Student: What surface of the target does this binder cover?

Tutor: A patch of helices and adjoining loops on a helix-turn-helix transcriptional regulator from Erysipelothrix. The binder is a nanobody. All structures and binding changes here are computed, not measured.

Student: Here is the target: MELKPLLSVVSDYVNDEIDRNNYTQRQFAKISGISQSTLVKIVSHDEKAGINSRSIDTLLKNTNTSLTELFEKYGEYK

And the starting nanobody, numbered sequentially along its chain: QVQLVETGGGSVQAGDSLTLSCAASERTLSIYRAGWYRQVPGKEREPVAALYYDSGYTNYADSVEGRFTISRDNAKNTMYLRMSSLKPEDTAVYYCAALISDPDGDLRLYWGQGTQVTVSS

Backbone model:
């Protein structure tokens, strides 16, 4: 088994949260505290986009989760 | 208003193949991600497959990896789920969903109404 890159793990998490709660982009941006432009990059699985660690840290804090939890759930390739 | 319409469901035998289609009602849509989900009565809806339009990235549930293939035909504004080697465990209502840019610039998730797939042993 191989572990997924961080951005892919975060993308799966965010997309799952959007899908389960029917959030719009603007709604999730408010919840997560990250900008709409950064959120679009995450949601799109844009491998060429630059996402800084501060944005990921903000997202995790504001949605009350951790990298450990995310990698437990989304860390393996499917 | 955007509507997604699933077709192609039905009853088949274990080992058969079936292709689901999901057509969007509007042709000028900016779709960012589309996917298939399924739900068995009494359980939560679970993801099956997703396709990210810009990158071409696809993702599959472990239970369908190697058997199901998601694809799209942009000319028809249609997404497909090709299901092969079907098992009774694949029996569910299948929903398509798409994350689409609204005219106001927000991304919203739209869902189809579902199509039943029944696989008999």
């Amino acid at each position: 088994m191989e572990l997924k890159p961080l951005l892919s793990v975060v993308s799966d998490y965010v997309n799952d949260e959007i899908d389960r709660n029917n959030y719009t982009q603007r709604q999730f941006a408010k919840i997560s505290g990250i900008s709409q432009s950064t959120l679009v990059k995450i949601v799109s699985h844009d491998e060429k986009a630059g996402i800084n660690s501060r944005s990921i840290d903000t997202l995790l804090k504001n949605t009350n989760t951790s990298l450990t939890e995310l990698f437990e759930k989304y860390g393996e390739y499917k | 208003q955007v509507q997604l319409v699933e077709t192609g469901g039905g009853s088949v035998q274990a080992g058969d193949s079936l292709t689901l289609s999901c057509a969007a009602s509007e042709r000028t849509l900016s779709i960012y991600r589309a996917g298939w989900y399924r739900q068995v009565p009494g359980k939560e809806r679970e993801p099956v497959a997703a396709l990210y339009y810009d990158s071409g990235y696809t993702n599959y549930a472990d239970s369908v990896e190697g058997r199901f293939t998601i694809s799209r035909d942009n000319a028809k504004n249609t997404m497909y789920l090709r299901m092969s080697s079907l098992k009774p465990e694949d029996t569910a209502v299948y929903y398509c969903a798409a994350l689409i840019s609204d005219p106001d610039g927000d991304l919203r998730l739209y869902w189809g109404q579902g199509t039943q797939v029944t696989v008999s042993s």

What does Asn59Ser + Asp106Gly + Leu107Asn do to the nanobody?

Tutor: That mutant is predicted to bind worse. In CDR3, Asp106 and Leu107 grip the target's Thr24, Gln25 and Arg26, while Asn59 in CDR2 only grazes the target. Glycine removes a hydrogen-bonding side chain, but the mutant has no reliable pose to show what happens instead.

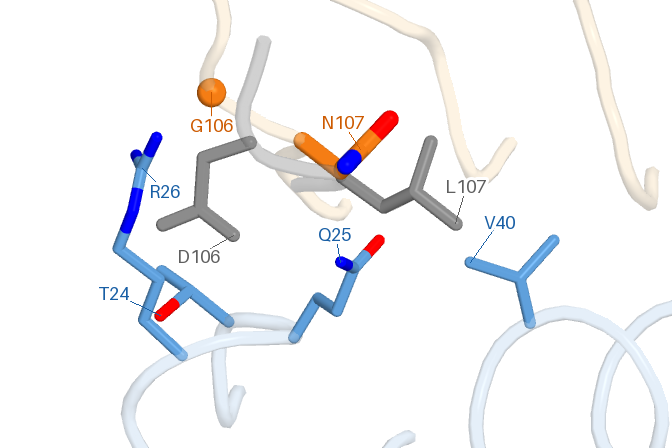
Leu107Asn + Asp106Gly overlaid on the earlier pose, with old side chains gray, new ones orange, and target Thr24, Gln25 and Arg26 blue. Throughout, dashed lines are the polar contacts of just the one model drawn; the description keeps to bonds found in a majority of the models.

Student: And Tyr32Arg + Arg33Gln + Leu99Phe + Gly105Ser?

Tutor: The calculation disfavors it. Arg33 in CDR1 forms a salt bridge with target Asp19, which neutral glutamine cannot, and Leu99 rests against target Val43. The other two positions hardly touch. With the new arrangement uncertain, no single swap takes the blame.

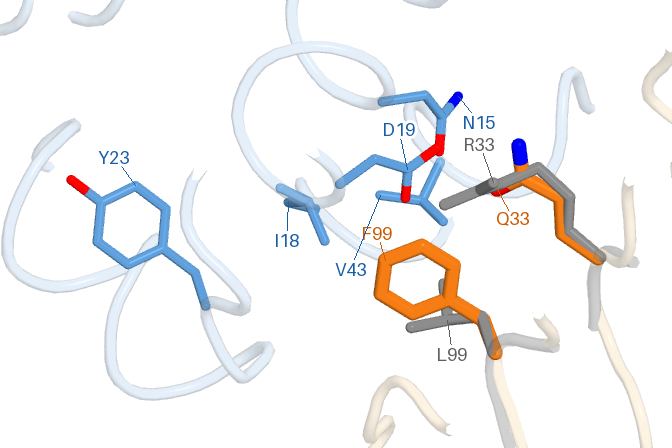
Arg33Gln + Leu99Phe overlaid near target Asn15, Asp19 and Val43.

Student: What about Asp106Asn alone?

Tutor: It is a poorer predicted binder, with no dependable pose. Asp106 hydrogen-bonds to target Thr24 and the backbone of Gln25 and Arg26, and pairs with Arg26's charge. Asparagine is similar in size, so the carboxylate itself probably matters.

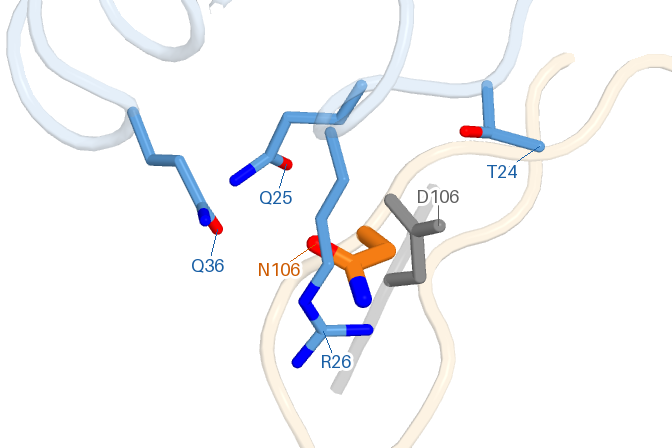
Asp106Asn overlaid near target Thr24, Gln25 and Arg26.

Student: Tyr52Phe + Tyr57Asp + Arg108Lys?

Tutor: Expect a weaker binder. Both CDR2 tyrosines lean on target His45, and Tyr52 hydrogen-bonds to target Asn15; Arg108 lies against target Thr24. Losing a hydroxyl and a ring may hurt, though the new contacts are unknown.

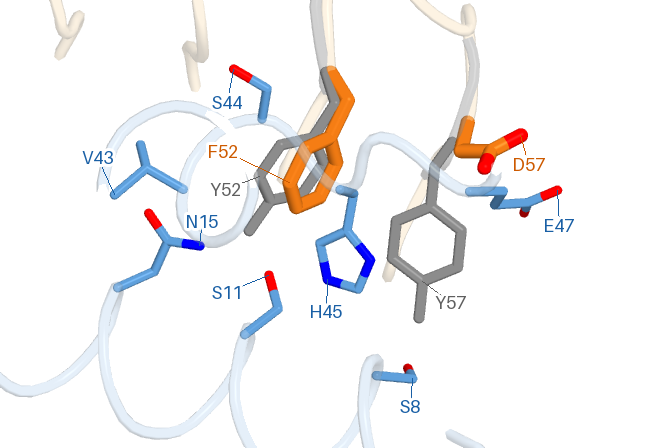
Tyr52Phe + Tyr57Asp overlaid near target Asn15 and His45.

Student: Leu29Ser + Ile100Arg + Ser101Pro + Leu107Ile?

Tutor: This is predicted to bind better and becomes the running best. Ile107 keeps leucine's packing and backbone hydrogen bond with target Gln25, and binder Asn59 gains a hydrogen bond to target Asp12. The other swapped positions make no lasting contact before or after. Proline might stiffen CDR3, but the contacts identify no cause.

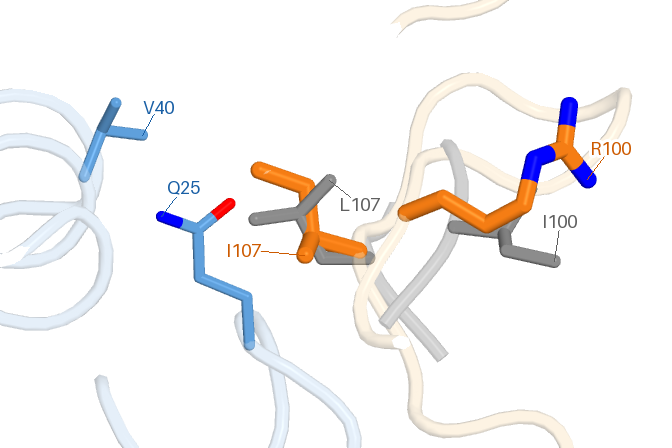
Leu107Ile + Ile100Arg with target Gln25 and Val40.

Student: On that background, Tyr52Leu + Leu99Ile + Arg108Lys + Leu109Phe?

Tutor: It is strongly disfavored by the calculation and cannot be placed confidently. Leu52 lacks the ring and hydroxyl with which tyrosine meets target Asn15, Ser44 and His45. The CDR3 swaps also alter side chains touching target Val43, Thr24 and Asp19, so the effects are entangled.

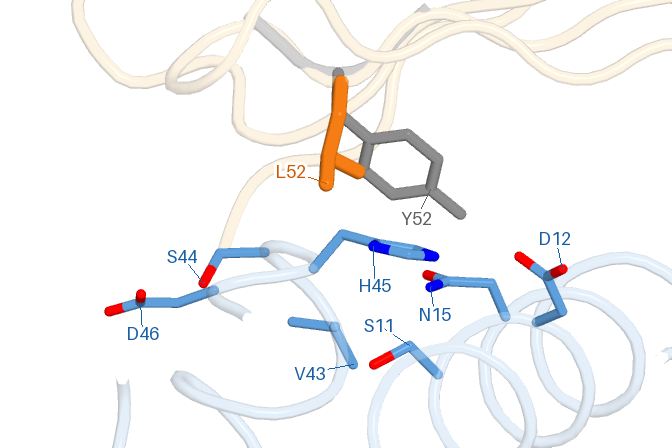
Tyr52Leu overlaid near target Asn15, Ser44 and His45.

Student: How does Leu109Gly fare?

Tutor: It is predicted to bind worse. Leucine presses against target Asp19, whereas glycine makes no steady contact. Binder Tyr52 trades packing on target Asn15 for contacts with Ser11 and Asp12, and binder Tyr32 reaches target Ser44, apparently without making up for the missing bulk.

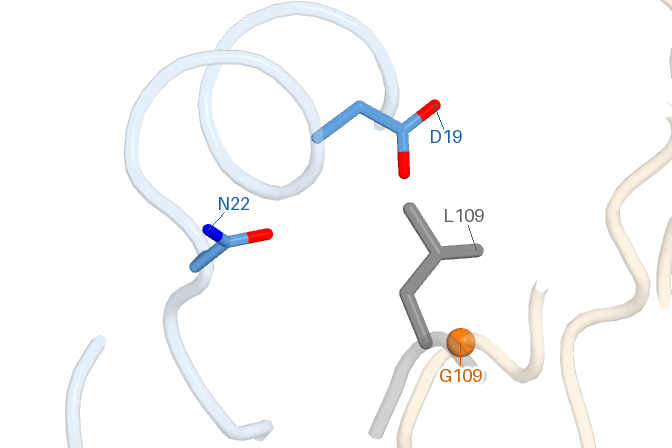
Leu109Gly beside target Asp19 and Asn22.

Student: And Tyr32Phe?

Tutor: Predicted binding is about unchanged, and Tyr32 stays. Tyrosine only brushes target Val40 and Ser44, and phenylalanine has no persistent contact, so the hydroxyl seems to contribute little.

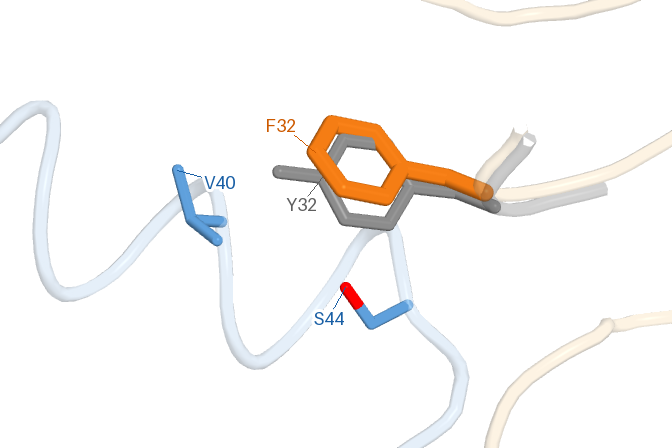
Tyr32Phe with target Val40 and Ser44.

Student: Ser55His + Tyr57Phe + Gly105Arg?

Tutor: That is a much poorer predicted binder, with an unresolved pose. In the running best, Tyr57 hydrogen-bonds to target Lys4 and Asp12, which phenylalanine's side chain cannot do. Ser55 and Gly105 skim target His45 and Arg26, respectively, and an arginine near Arg26 could add repulsion.

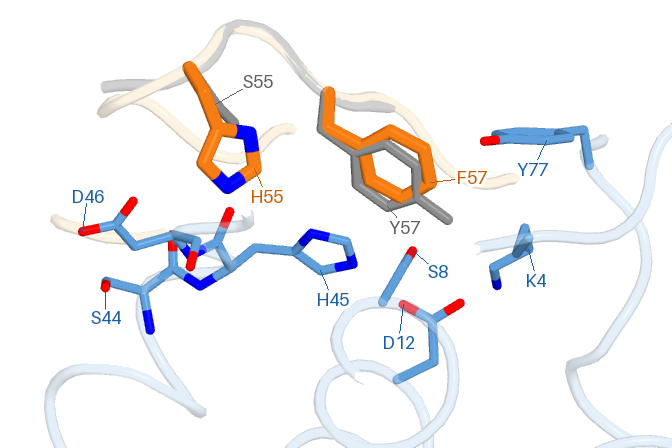
Tyr57Phe + Ser55His overlaid near target Lys4, Asp12 and His45.

Student: Arg33Lys + Arg108Glu + Leu109Lys?

Tutor: It is predicted to bind far worse. Arg33 engages target Asn15 and Asp19, Leu109 covers that same aspartate, and Arg108 touches target Thr24. Lysine keeps arginine's charge but not its flat hydrogen-bonding group. That might matter, but no trustworthy pose emerges.

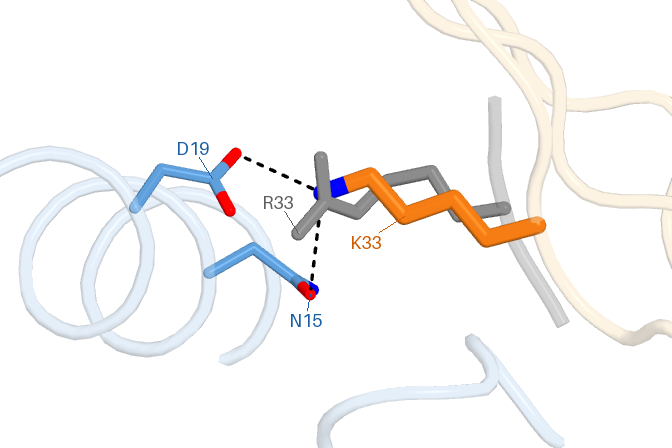
Arg33Lys beside target Asn15 and Asp19.

Student: What does Tyr52Arg do by itself?

Tutor: The calculation heavily disfavors it, leaving its contacts uncertain. Arginine can donate hydrogen bonds, but its flexible, charged chain is probably a poor substitute for a ring lying against target Asn15, Ser44 and His45.

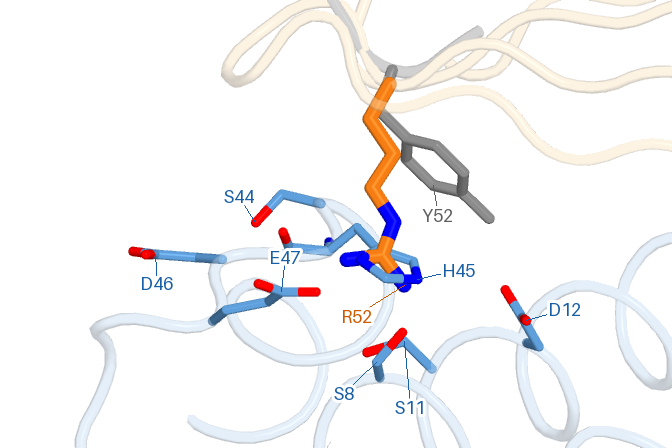
Tyr52Arg overlaid near target Asp12, Ser44 and His45.

Student: Leu99Arg + Ile107Leu + Arg108Lys + Leu109His?

Tutor: A weaker binder is expected, with no clear placement. The swaps at 107 and 108 are conservative. The others put a charge where leucine meets target Val43 and a polar ring where leucine meets target Asp19, plausibly spoiling the packing.

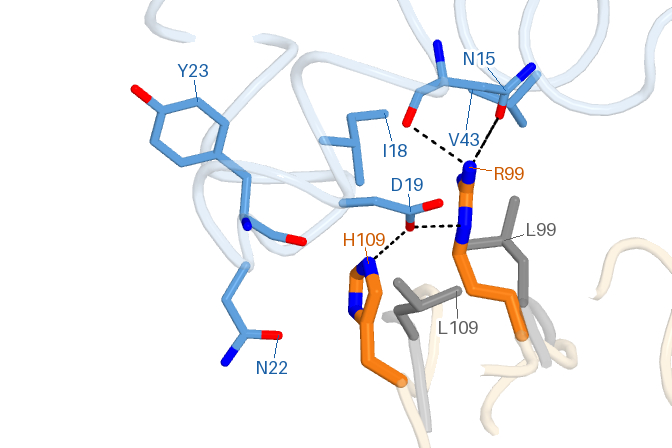
Leu109His + Leu99Arg near target Ile18, Asp19 and Val43.

Student: Ser30Arg + Ala34Val + Asp54Asn?

Tutor: The calculation favors it, so all three join the running best. The two CDR1 positions have no stable target contact either way. Asn54 now grazes target Ser44, and binder Tyr57 adds packing against target Asp12. A more positive binder may suit this acid-rich surface, but that is an inference.

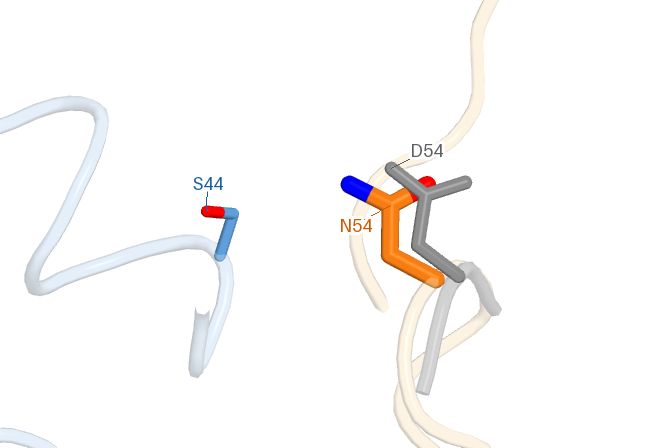
Asp54Asn beside target Ser44.

Student: Ser55Lys + Tyr57His + Asp106Phe + Ile107Thr?

Tutor: It is expected to be a much weaker binder. The swaps disturb both CDR2, where Tyr57 holds target Lys4, Asp12 and His45, and CDR3's grip on target Thr24 through Arg26. The new pose is unreliable, but phenylalanine cannot supply aspartate's hydrogen bonds.

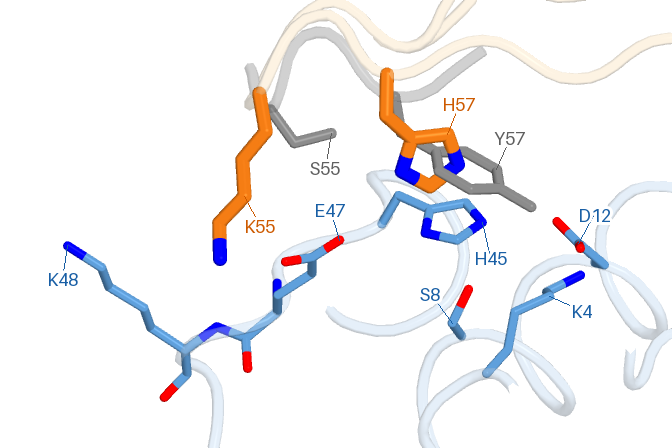
Tyr57His + Ser55Lys overlaid near target Lys4, Asp12 and His45.

Student: And Leu109Phe on its own?

Tutor: It is a better predicted binder and is carried forward. The ring keeps leucine's contact with target Asp19 and reaches Ile18, probably burying more nonpolar surface. Binder Asn54 also gains hydrogen bonds to target Ser44. This swap appears earlier in a disfavored group, so a group's outcome need not apply to each member.

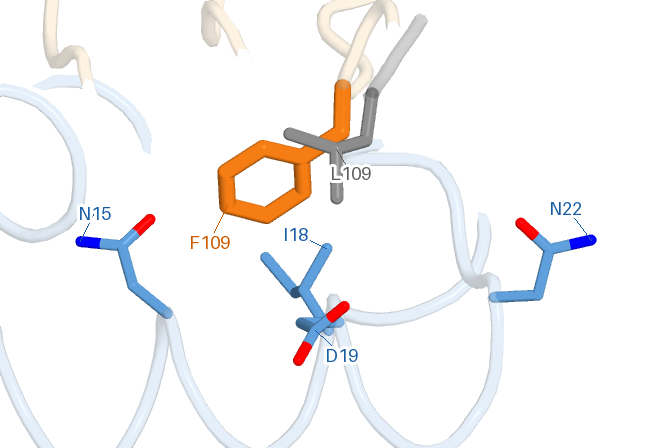
Leu109Phe beside target Ile18 and Asp19.

Student: Tyr52His + Leu99Met + Asp106Trp + Ile107His?

Tutor: That mutant is predicted to bind much worse, and its contacts cannot be assigned. Tyr52 now hydrogen-bonds to target Ser11, Asp12 and Asn15, which shorter histidine may not reach. The Asp106 carboxylate goes too, as do the branched side chains against target Val43 and Val40.

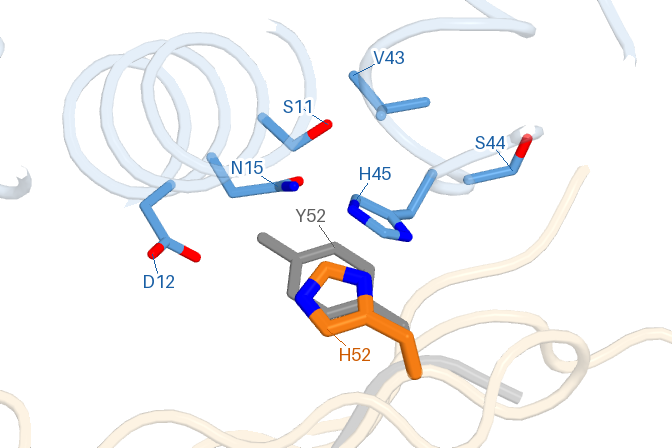
Tyr52His overlaid near target Ser11, Asp12 and Asn15.

Student: What about Asn59His?

Tutor: It is a far poorer predicted binder. Asn59 hydrogen-bonds to target Asp12, and a bulkier ring may not fit that geometry. Without a credible pose, the size of the drop is unexplained.

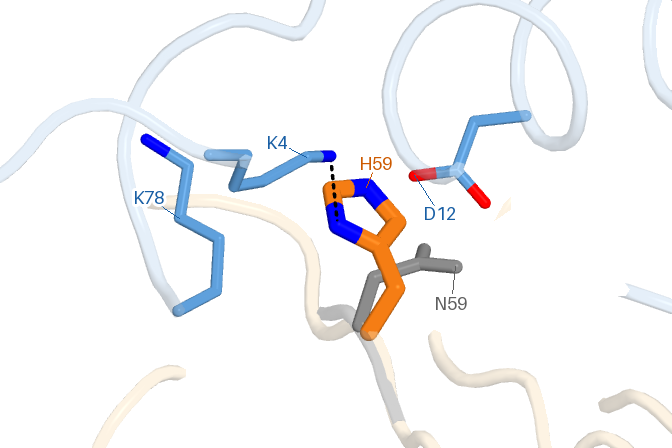
Asn59His near target Lys4, Asp12 and Lys78.

Student: Tyr32Val + Asp104Arg + Asp106Glu + Phe109Leu?

Tutor: It is sharply disfavored by the calculation, with no settled pose. Tyr32 now touches target Ser44, and Asp104 makes a backbone hydrogen bond with target Arg26. Arginine there could be repelled, Glu106 may overshoot aspartate's partners, and Leu109 undoes a favored swap.

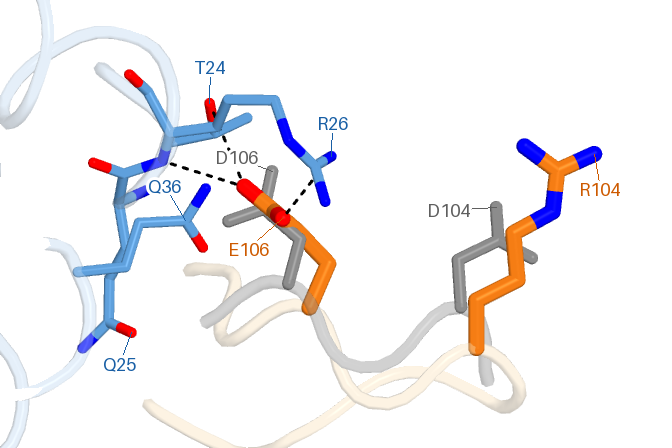
Asp106Glu + Asp104Arg near target Thr24, Gln25 and Arg26.

Student: Which design comes out best overall?

Tutor: The one carrying Leu29Ser + Ser30Arg + Ala34Val + Asp54Asn + Ile100Arg + Ser101Pro + Leu107Ile + Leu109Phe. It is predicted to bind far better than the start, with moderate confidence in its interface.

Its sequence is: QVQLVETGGGSVQAGDSLTLSCAASERTSRIYRVGWYRQVPGKEREPVAALYYNSGYTNYADSVEGRFTISRDNAKNTMYLRMSSLKPEDTAVYYCAALRPDPDGDIRFYWGQGTQVTVSS

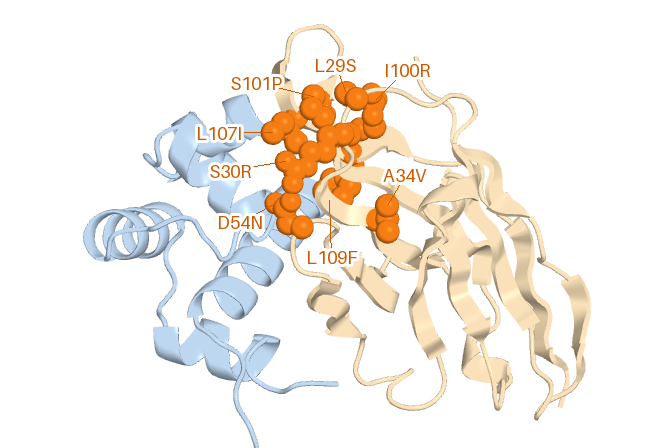
The final complex, with the target pale blue, the binder pale orange and changed side chains as orange spheres.

Student: So what does this target want from a binder?

Tutor: In CDR3, the predictions favor aspartate at 106, hydrogen-bonding to target Thr24 through Arg26, and a large hydrophobic side chain at 109 over target Ile18 and Asp19. In CDR2, they favor tyrosine at 52, between target Asn15 and His45, and asparagine at 59, facing target Asp12. Single swaps support each of these.

With evidence only from grouped swaps, they also favor tyrosine at 57 for target Lys4 and Asp12, arginine at 33 by target Asn15, and aliphatic residues at 99 and 107 against target Val43, Gln25 and Val40.

They argue against neutralizing binder position 106, stripping the side chain from 109, replacing Tyr52 or putting histidine at 59.